# Antibody variants against Paenibacillus HPr

The target is the phosphocarrier protein HPr from Paenibacillus: MRVHDVTVPEDLQPDHLQRIAQQASQFRSDIKIKFENERIQLDAKSLLGMMMLPLRRGTRVTVLAQGNDEEEALERIASLLERQEWRS

The starting binder is an antibody Fv: VH: QVQLVQSGAEVKKPGASVKVSCKGSGYTFTDYIMHWVRQAPGQRLEWIGEISPLYGYPYYNQKFKGRVTLTVDISASTAYMELSSLRSEDTAVYYCARLLATDDGPLALDVWGQGTLVTVSS VL: DVVMTQSPLSLPVTPGEPASISCRSSQSLLGYGGTNLLNWYLQKPGQSPQLLIYGASNRFSGVPDRFSGSGSGTDFTLKISRVEAEDVGVYYCMQSFLYPYTFGQGTKVEIK

Predicted structure:
């Protein structure tokens, strides 16, 4: 299992949530997003699950990936949450 | 039979608050995100915000942030929208509607309440 | 915000004839799954809106097959192959691609 902490830089949009769910579904690993201040884990492969907690600017989450492709899955999903084009 | 039933019409003075209820029946209330939309006379529909009923976390249209509060009571299968500091331009029909969301990506408001007329007049 | 522009805003029709309503968005609504996040609603006189078409082209349950949606990206069309008296009302397109969700101005369809 691999984990990565993310602070969401901007409010995630419905299109971005759809992208995360579709990209996560390309991996065999289980991918969960843990909301740090709650004991809630969201399934990154479920659009409805991802929408159940609004991922606003400043939200702290932990991405967890477990499976044969866990390292690649973790990197991809963490990058999508951080909006890769926003990093310098 | 899926239904959303809203509270009745309200008449308010400027500066007051209004709280509209929306009771869901015929489905599992916590499986669908609840949205609120309004329609002022002669205006297009305007999205107010959404609330996840499972966790009670709202997301608001920036236009209404600071004046609107969305809440849920899971035990009553009821969502609430409260709008404060009312002005005459808040006169509108307020709708609740539930979100149809699937893995294929349609995000659509499939079931609407009957609407609640809120009239703000001095 | 994504701006949704409908045309025409008023559409008088003769019963039995086709009707066509255009909706244009200020940016692409094509999602990563290949589905356009564009929906169509009908608001009949004195009623709340009802969903007709989701994902640009999929008829919602119970919607007659005389209603069809098409288009992709920024240009979308709702067609009624043969207008009936019960089809009168205001038609709205709506995008669910970005917050806030936004609607077109509406197209009032009425019998002339």
């Amino acid at each position: 299992m691999r984990v990565h902490d993310v602070t969401v830089p901007e409010d995630l949009q419905p299109d971005h949530l759809q992208r995360i769910a579709q990209q996560a579904s390309q991996f065999r690993s289980d991918i969960k997003i843990k909301f740090e201040n709650e004991r809630i884990q969201l399934d990154a492969k479920s659009l409805l699950g991802m929408m159940m907690l609004p991922l606003r600017r400043g939200t702290r989450v932990t991405v967890l990936a477990q499976g044969n492709d866990e390292e690649e899955a973790l990197e991809r999903i963490a990058s999508l949450l951080e909006r890769q084009e926003w990093r310098s | 039979q899926v239904q959303l039933v809203q509270s009745g019409a309200e008449v308010k003075k400027p500066g007051a608050s209004v709280k509209v209820s929306c009771k869901g029946s015929g489905y599992t209330f916590t499986d669908y995100i609840m949205h609120w939309v309004r329609q002022a006379p002669g205006q297009r529909l305007e999205w107010i915000g959404e609330i996840s009923p499972l966790y009670g976390y709202p997301y608001y249209n920036q236009k209404f942030k600071g004046r609107v509060t969305l809440t849920v009571d899971i035990s009553a299968s009821t969502a609430y929208m409260e709008l404060s500091s009312l002005r005459s331009e808040d006169t509108a029909v307020y709708y609740c509607a539930r979100l149809l969301a699937t893995d294929d990506g349609p995000l659509a408001l499939d079931v609407w309440g009957q609407g609640t007329l809120v009239t703000v007049s001095s | 915000d994504v701006v949704m522009t409908q045309s025409p805003l008023s559409l008088p029709v003769t019963p039995g004839e086709p009707a066509s309503i255009s909706c244009r968005s200020s940016q692409s609504l094509l999602g990563y799954g290949g589905t356009n996040l564009l929906n169509w609603y009908l608001q009949k006189p004195g009623q709340s809106p009802q969903l007709l078409i989701y994902g640009a082209s999929n008829r919602f349950s119970g919607v007659p097959d005389r209603f069809s949606g098409s288009g992709s990206g920024t240009d979308f069309t709702l067609k009624i192959s043969r207008v009936e008296a019960e089809d009168v009302g205001v038609y709205y397109c709506m995008q669910s691609f970005l917050y806030p969700y936004t609607f077109g101005q509406g197209t009032k369809v009425e019998i002339k």

The site has a hydrophobic side, formed by helical Leu47, Leu48, Met51 and Met52 and the loop residues Leu53 and Pro54. A more polar side runs from Asp11 and Gln13 into a helix carrying Pro14, Asp15, Gln18 and Arg19. The heavy chain mostly covers the former, the light chain the latter.

Antibody residues carry H: or L: for heavy or light chain, unprefixed residues belong to HPr, and numbering is sequential along each chain. All structures and outcomes here come from a prediction model, with nothing measured in an assay. Each round compares a change with the best design so far, called the reference.

## Round 1: L:Y99H

What happens when histidine replaces this CDR-L3 tyrosine?

Prediction: The variant ranks far worse. L:Tyr99 lies against Gln13 and Pro14, and its backbone hydrogen-bonds to Gln13. With histidine, the model finds no reliable binding arrangement, perhaps because the smaller, more polar ring covers this surface poorly. Tyrosine stays.

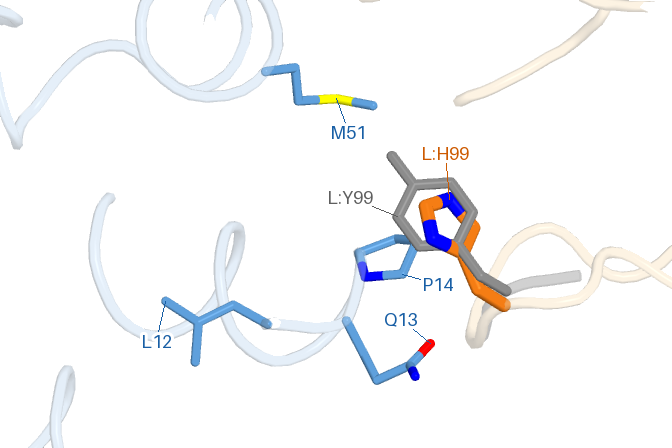
L:Y99H beside Leu12, Gln13, Pro14 and Met51, with the old side chain gray, the new one orange and HPr residues blue. Throughout, dashed lines are the polar contacts of just the one model drawn; the text counts only contacts that most of the models share.

## Round 2: H:T102D

How does a negative charge fare here in CDR-H3?

Prediction: It ranks about the same, so the reference stands. Threonine and aspartate both merely graze Leu47, leaving little direct contact to gain or lose.

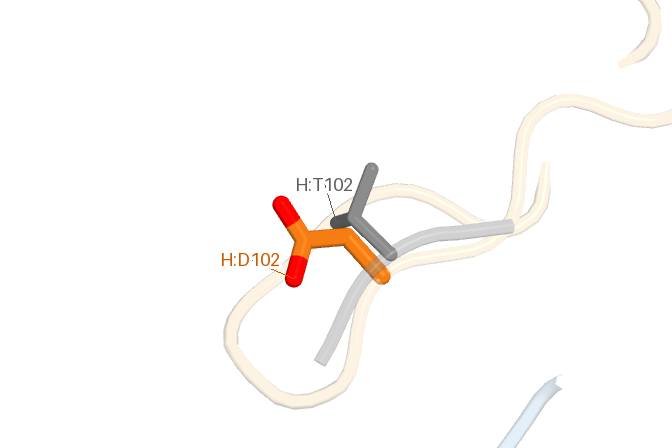
H:T102D, with no HPr residue close enough to draw.

## Round 3: H:Y32I

What if a CDR-H1 ring becomes a branched aliphatic side chain?

Prediction: The change is computed to be neutral and is not kept. H:Tyr32 has no steady contact, and isoleucine only brushes Met52. Elsewhere, H:Ala101 meets Leu48 and the H:Asp104 backbone hydrogen-bonds to Gln18, without net benefit.

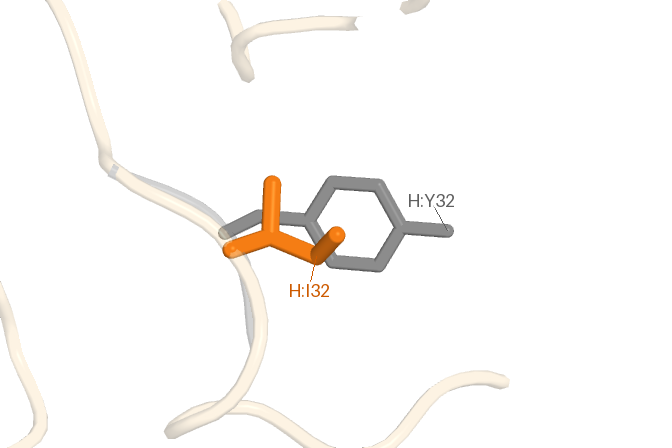
H:Y32I, with no HPr residue in drawing range.

## Round 4: L:Y32D

What does aspartate do in place of this CDR-L1 tyrosine?

Prediction: The ranking hardly moves, and tyrosine remains. Aspartate preserves the packing against Arg19 and adds a salt bridge to it, while H:Tyr59 loses its packing on Asp11. Gain and loss may offset each other.

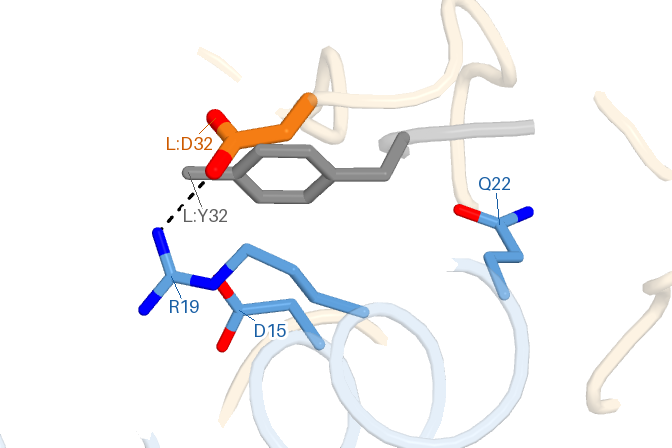
L:Y32D with HPr's Asp15, Arg19 and Gln22.

## Round 5: H:P106G

What follows when a rigid CDR-H3 proline becomes glycine?

Prediction: This variant ranks better and becomes the reference. Proline makes no lasting contact, whereas glycine lightly touches Leu47, and H:Ala101 now packs against Leu48. Added flexibility may let the loop settle onto these leucines, though the same H:Ala101 contact brings no net gain in round 3.

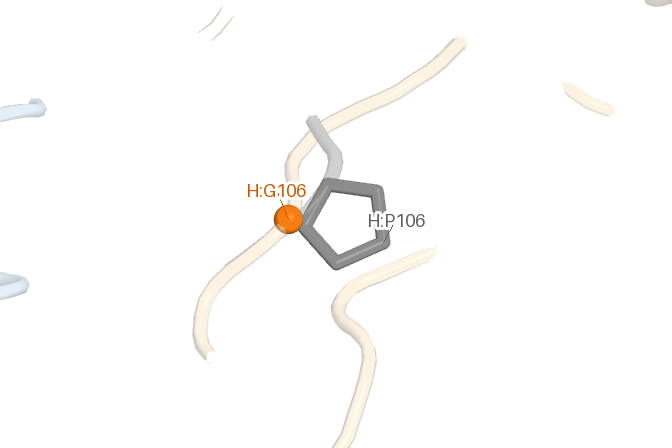
H:P106G, with no HPr residue near enough to show.

## Round 6: L:G33K

How does a long, charged lysine compare with glycine in CDR-L1?

Prediction: It is predicted to weaken binding and is dropped. In this background either residue only skims Gln22, but with lysine the neighboring L:Tyr32 loses a hydrogen bond to Gln23. Glycine may permit a loop shape that lysine disturbs.

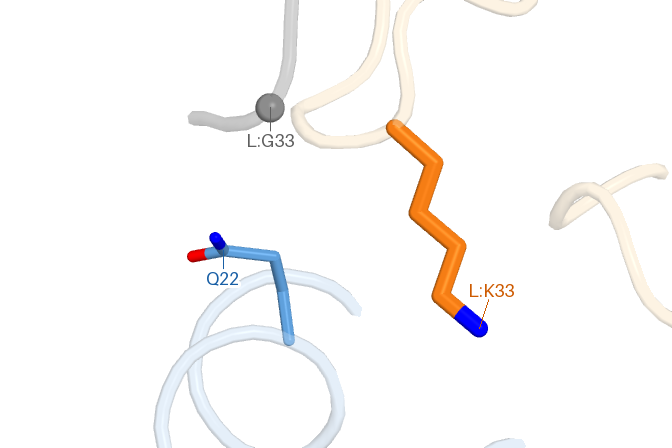
L:G33K next to HPr's Gln22.

## Round 7: H:Y57A

What comes of trimming this CDR-H2 tyrosine to alanine?

Prediction: The design ranks far better and is the new reference. Tyrosine rests on Leu53 and Pro54, while alanine retains only Pro54. Around it, H:Pro53 gains Met52, and H:Tyr55 leaves Ile40 for Phe35 and Pro54, although L:Tyr32 loses its hydrogen bond to Gln23. Removing bulk plausibly lets the whole loop fit the hydrophobic surface more closely.

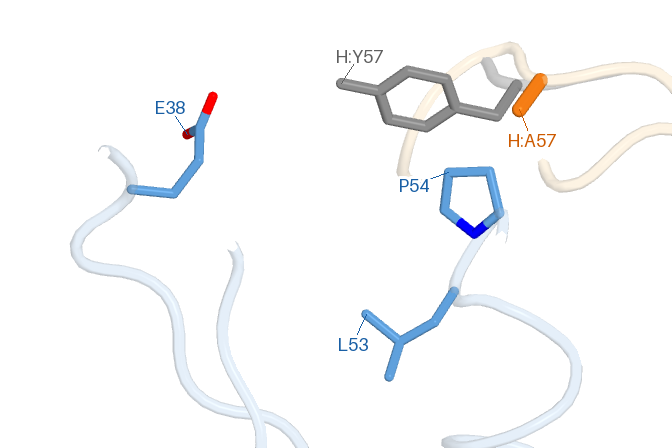
H:Y57A with HPr's Glu38, Leu53 and Pro54.

## Round 8: L:Y101I

What if isoleucine takes this CDR-L3 tyrosine's place?

Prediction: The variant is far less likely to bind, by the model, and is set aside. L:Tyr101 packs against Pro14, but the isoleucine variant cannot be placed confidently. Aromatic faces pair well with proline rings, a fit that a branched side chain probably cannot reproduce.

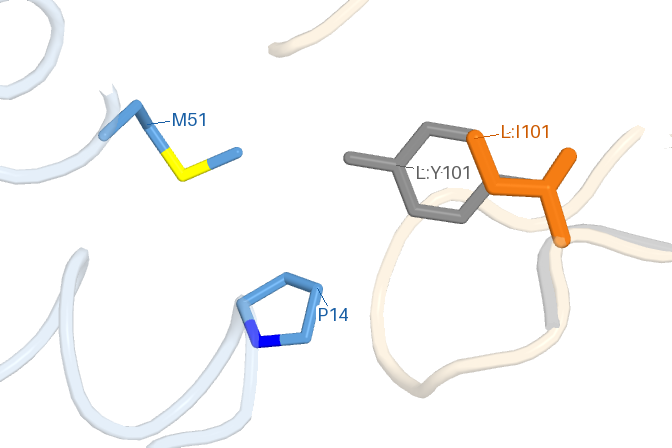
L:Y101I laid onto the reference pose, near Pro14 and Met51.

## Round 9: H:T102D

How does this CDR-H3 aspartate fare with H:P106G and H:Y57A in place?

Prediction: It is computed to be unfavorable, so threonine stays. H:Thr102 has no steady contact, aspartate grazes Leu47, and L:Tyr32 regains its hydrogen bond to Gln23. These contacts do not explain the decline, but comparison with round 2 shows that a change can rank differently in a new background.

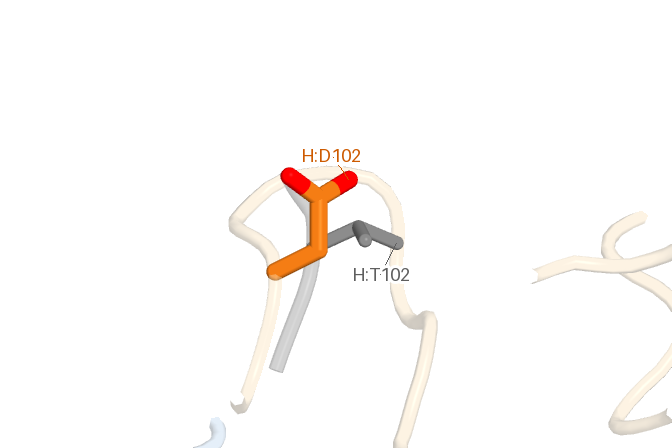
H:T102D, with no HPr residue close enough to appear.

## Round 10: L:Y99N

What does a small amide do at this CDR-L3 position?

Prediction: Asparagine ranks far worse and is discarded. In place of tyrosine's contacts with Gln13 and Pro14, there is no dependable pose to inspect. Together with histidine, this suggests that the spot needs a large aromatic surface.

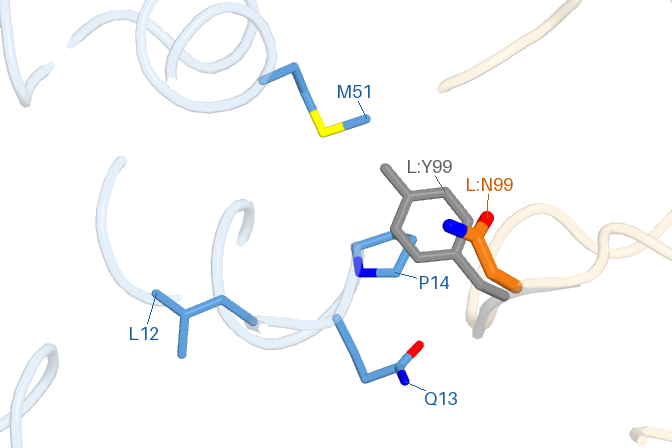
L:Y99N overlaid on the reference pose, with Leu12, Gln13, Pro14 and Met51.

## Round 11: H:Y59E

How does glutamate compare with this CDR-H2 tyrosine?

Prediction: It is predicted to weaken binding greatly, and the reference holds. H:Tyr59 hydrogen-bonds to Asp11 and lies against both Asp11 and Arg56. The glutamate variant yields no trustworthy complex. Losing the ring and bringing negative charge toward Asp11 may both contribute.

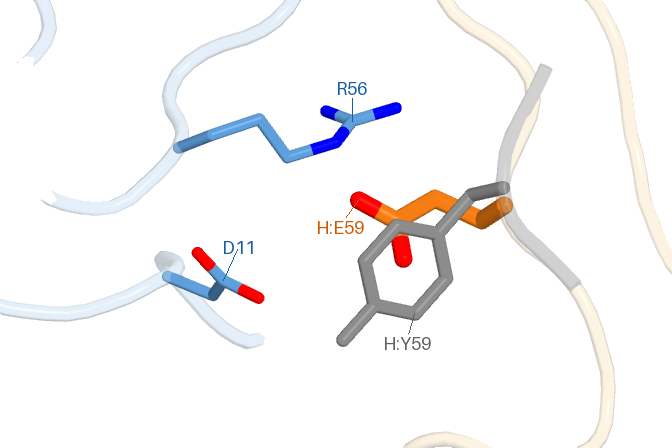
H:Y59E placed on the reference pose, beside Asp11 and Arg56.

## Round 12: H:D31V

What happens when a CDR-H1 aspartate becomes hydrophobic valine?

Prediction: Valine is inferior by the score and is not adopted. Both residues scarcely reach Leu48 and Met52, and H:Tyr55 picks up Leu42. The contacts offer no clear reason for the loss.

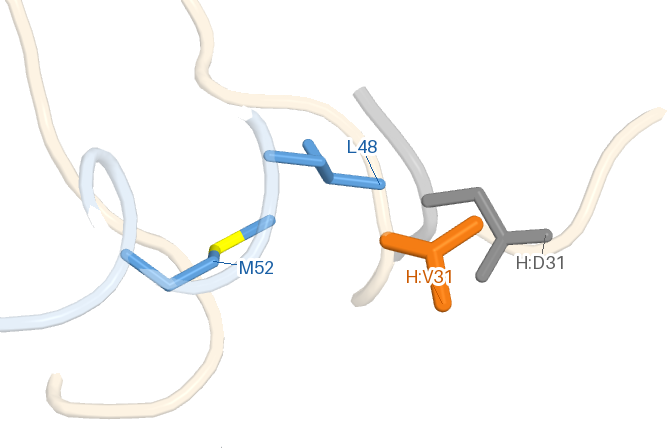
H:D31V near HPr's Leu48 and Met52.

## Round 13: H:Y59Q

What about uncharged glutamine at this CDR-H2 position?

Prediction: It ranks worse, so tyrosine is retained. Glutamine only brushes Arg56 and gives up both the hydrogen bond and the packing with Asp11. The penalty is milder than glutamate's, consistent with a cost for losing tyrosine and a further cost for negative charge.

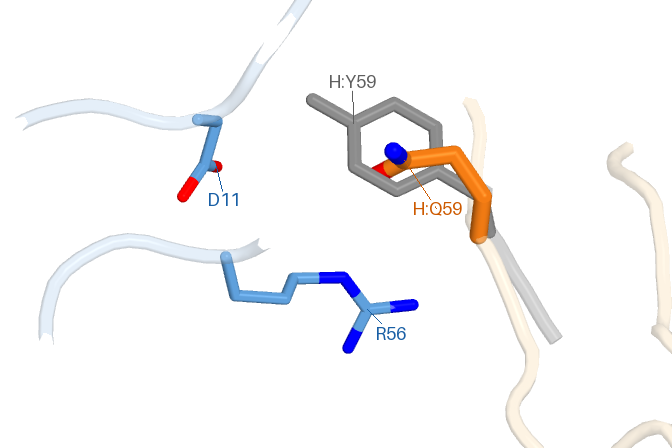
H:Y59Q with HPr's Asp11 and Arg56.

## Round 14: L:L38F

What if this CDR-L1 leucine grows into phenylalanine?

Prediction: The change is predicted to strengthen binding and joins the reference. Neither residue contacts HPr steadily, yet H:Tyr32 and H:Leu99 both gain packing on Leu48. The effect seems indirect, perhaps through the larger ring adjusting how the antibody's loops sit together.

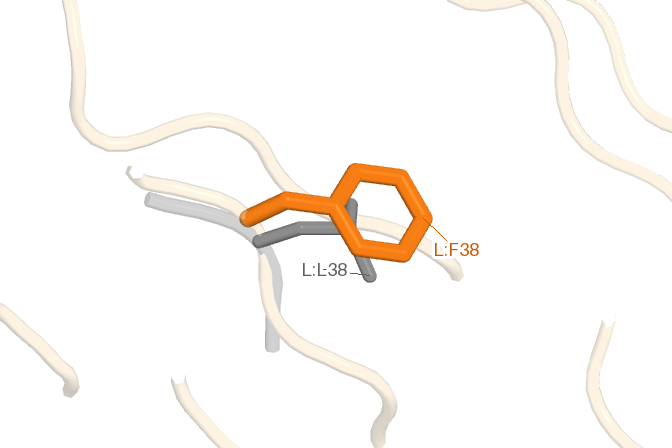
L:L38F, with no HPr residue within drawing distance.

## Round 15: H:Y55R

How does arginine fare in place of this CDR-H2 ring?

Prediction: The model finds it less likely to bind, and it is not carried forward. Tyrosine covers Phe35, Met52, Leu53 and Pro54. Arginine keeps Phe35 and Pro54 and forms a salt bridge with Glu38, which apparently does not repay the lost hydrophobic packing.

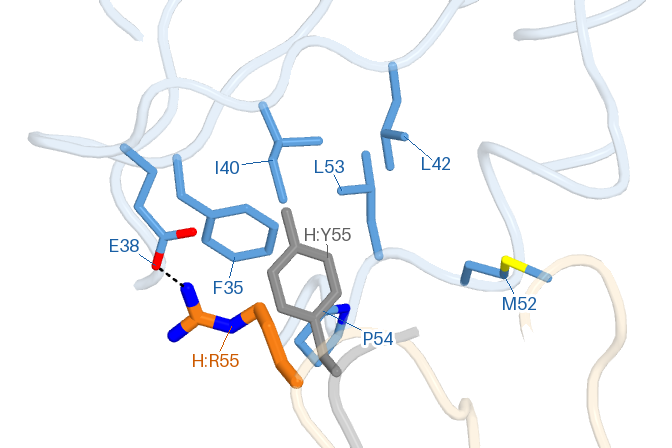
H:Y55R among HPr's Phe35, Glu38, Met52, Leu53 and Pro54.

## Round 16: L:Y32S

What follows from shrinking this CDR-L1 tyrosine to serine?

Prediction: Serine ranks worse, leaving the reference unchanged. By now L:Tyr32 lies along Arg19, Gln22 and Gln23, hydrogen-bonding to Gln26 and, through its backbone, to Gln18. Serine keeps only Arg19. H:Tyr32 and H:Leu99 also lose Leu48, and H:Leu54 loses Met52. Aspartate may be tolerated in round 4 because it adds a salt bridge and replaces a less engaged tyrosine.

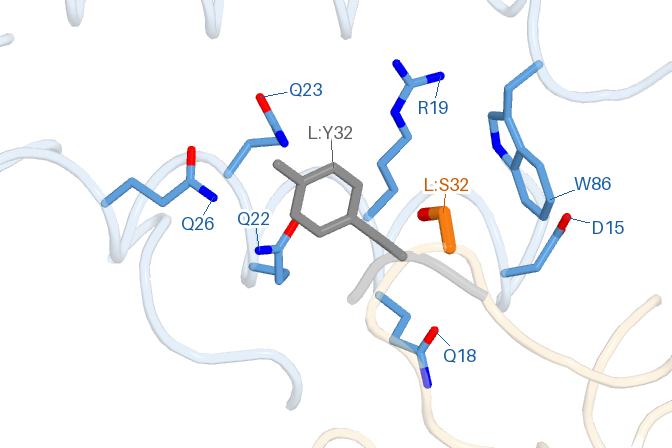
L:Y32S with HPr's Gln18, Arg19, Gln22, Gln23 and Gln26.

## Round 17: L:Y101F

What happens when this CDR-L3 tyrosine loses its hydroxyl?

Prediction: The two designs rank about level, and the reference stays. Phenylalanine rests on Pro14 as tyrosine does. Set beside isoleucine's result, this points to the ring as the important feature.

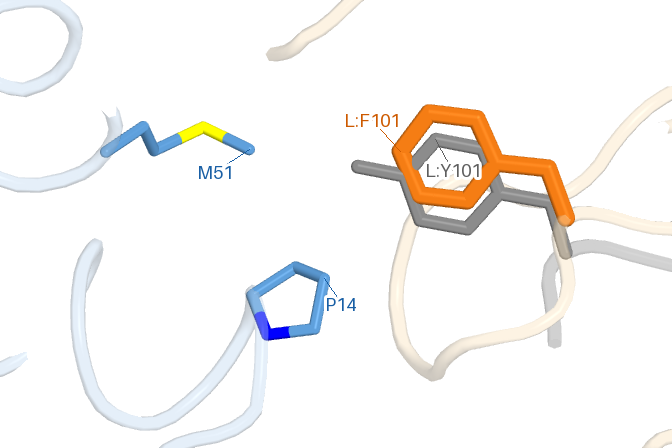
L:Y101F beside HPr's Pro14 and Met51.

## The final design

The best design combines H:P106G, H:Y57A and L:L38F, ranks far better than the start, and has a confidently predicted interface.

Its sequence is: VH: QVQLVQSGAEVKKPGASVKVSCKGSGYTFTDYIMHWVRQAPGQRLEWIGEISPLYGAPYYNQKFKGRVTLTVDISASTAYMELSSLRSEDTAVYYCARLLATDDGGLALDVWGQGTLVTVSS VL: DVVMTQSPLSLPVTPGEPASISCRSSQSLLGYGGTNLFNWYLQKPGQSPQLLIYGASNRFSGVPDRFSGSGSGTDFTLKISRVEAEDVGVYYCMQSFLYPYTFGQGTKVEIK

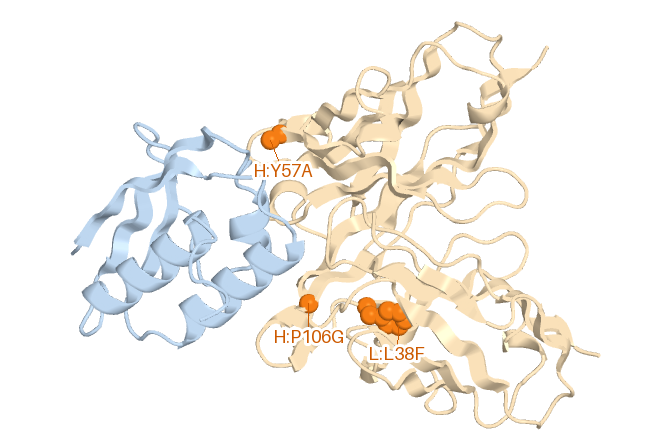
The final complex, with HPr pale blue, the antibody pale orange and side chains that differ from the start as orange spheres.

## What HPr wants from a binder

The predictions favor broad nonpolar coverage of the stretch from Leu47 to Pro54. H:Ile33, H:Leu99 and H:Leu107 supply part of it, though they are not varied here. At H:55, tyrosine is preferred over a salt-bridging arginine.

Aromatic rings also anchor the more polar side. The model favors tyrosine at L:99 against Gln13 and Pro14, tyrosine or phenylalanine at L:101 against Pro14, and tyrosine at H:59 against Asp11 and Arg56. In the final design, L:Tyr32 adds contact along the helix from Gln18 to Gln26.

Around these anchors, the predictions prefer small residues, with alanine at H:57 and glycine at H:106 and L:33, along with phenylalanine at L:38, out of direct contact. They argue against giving up the anchoring rings, especially for negative charge near Asp11, and against valine at H:31 or aspartate at H:102. No added charge improves the ranking in this series, even when it forms a salt bridge.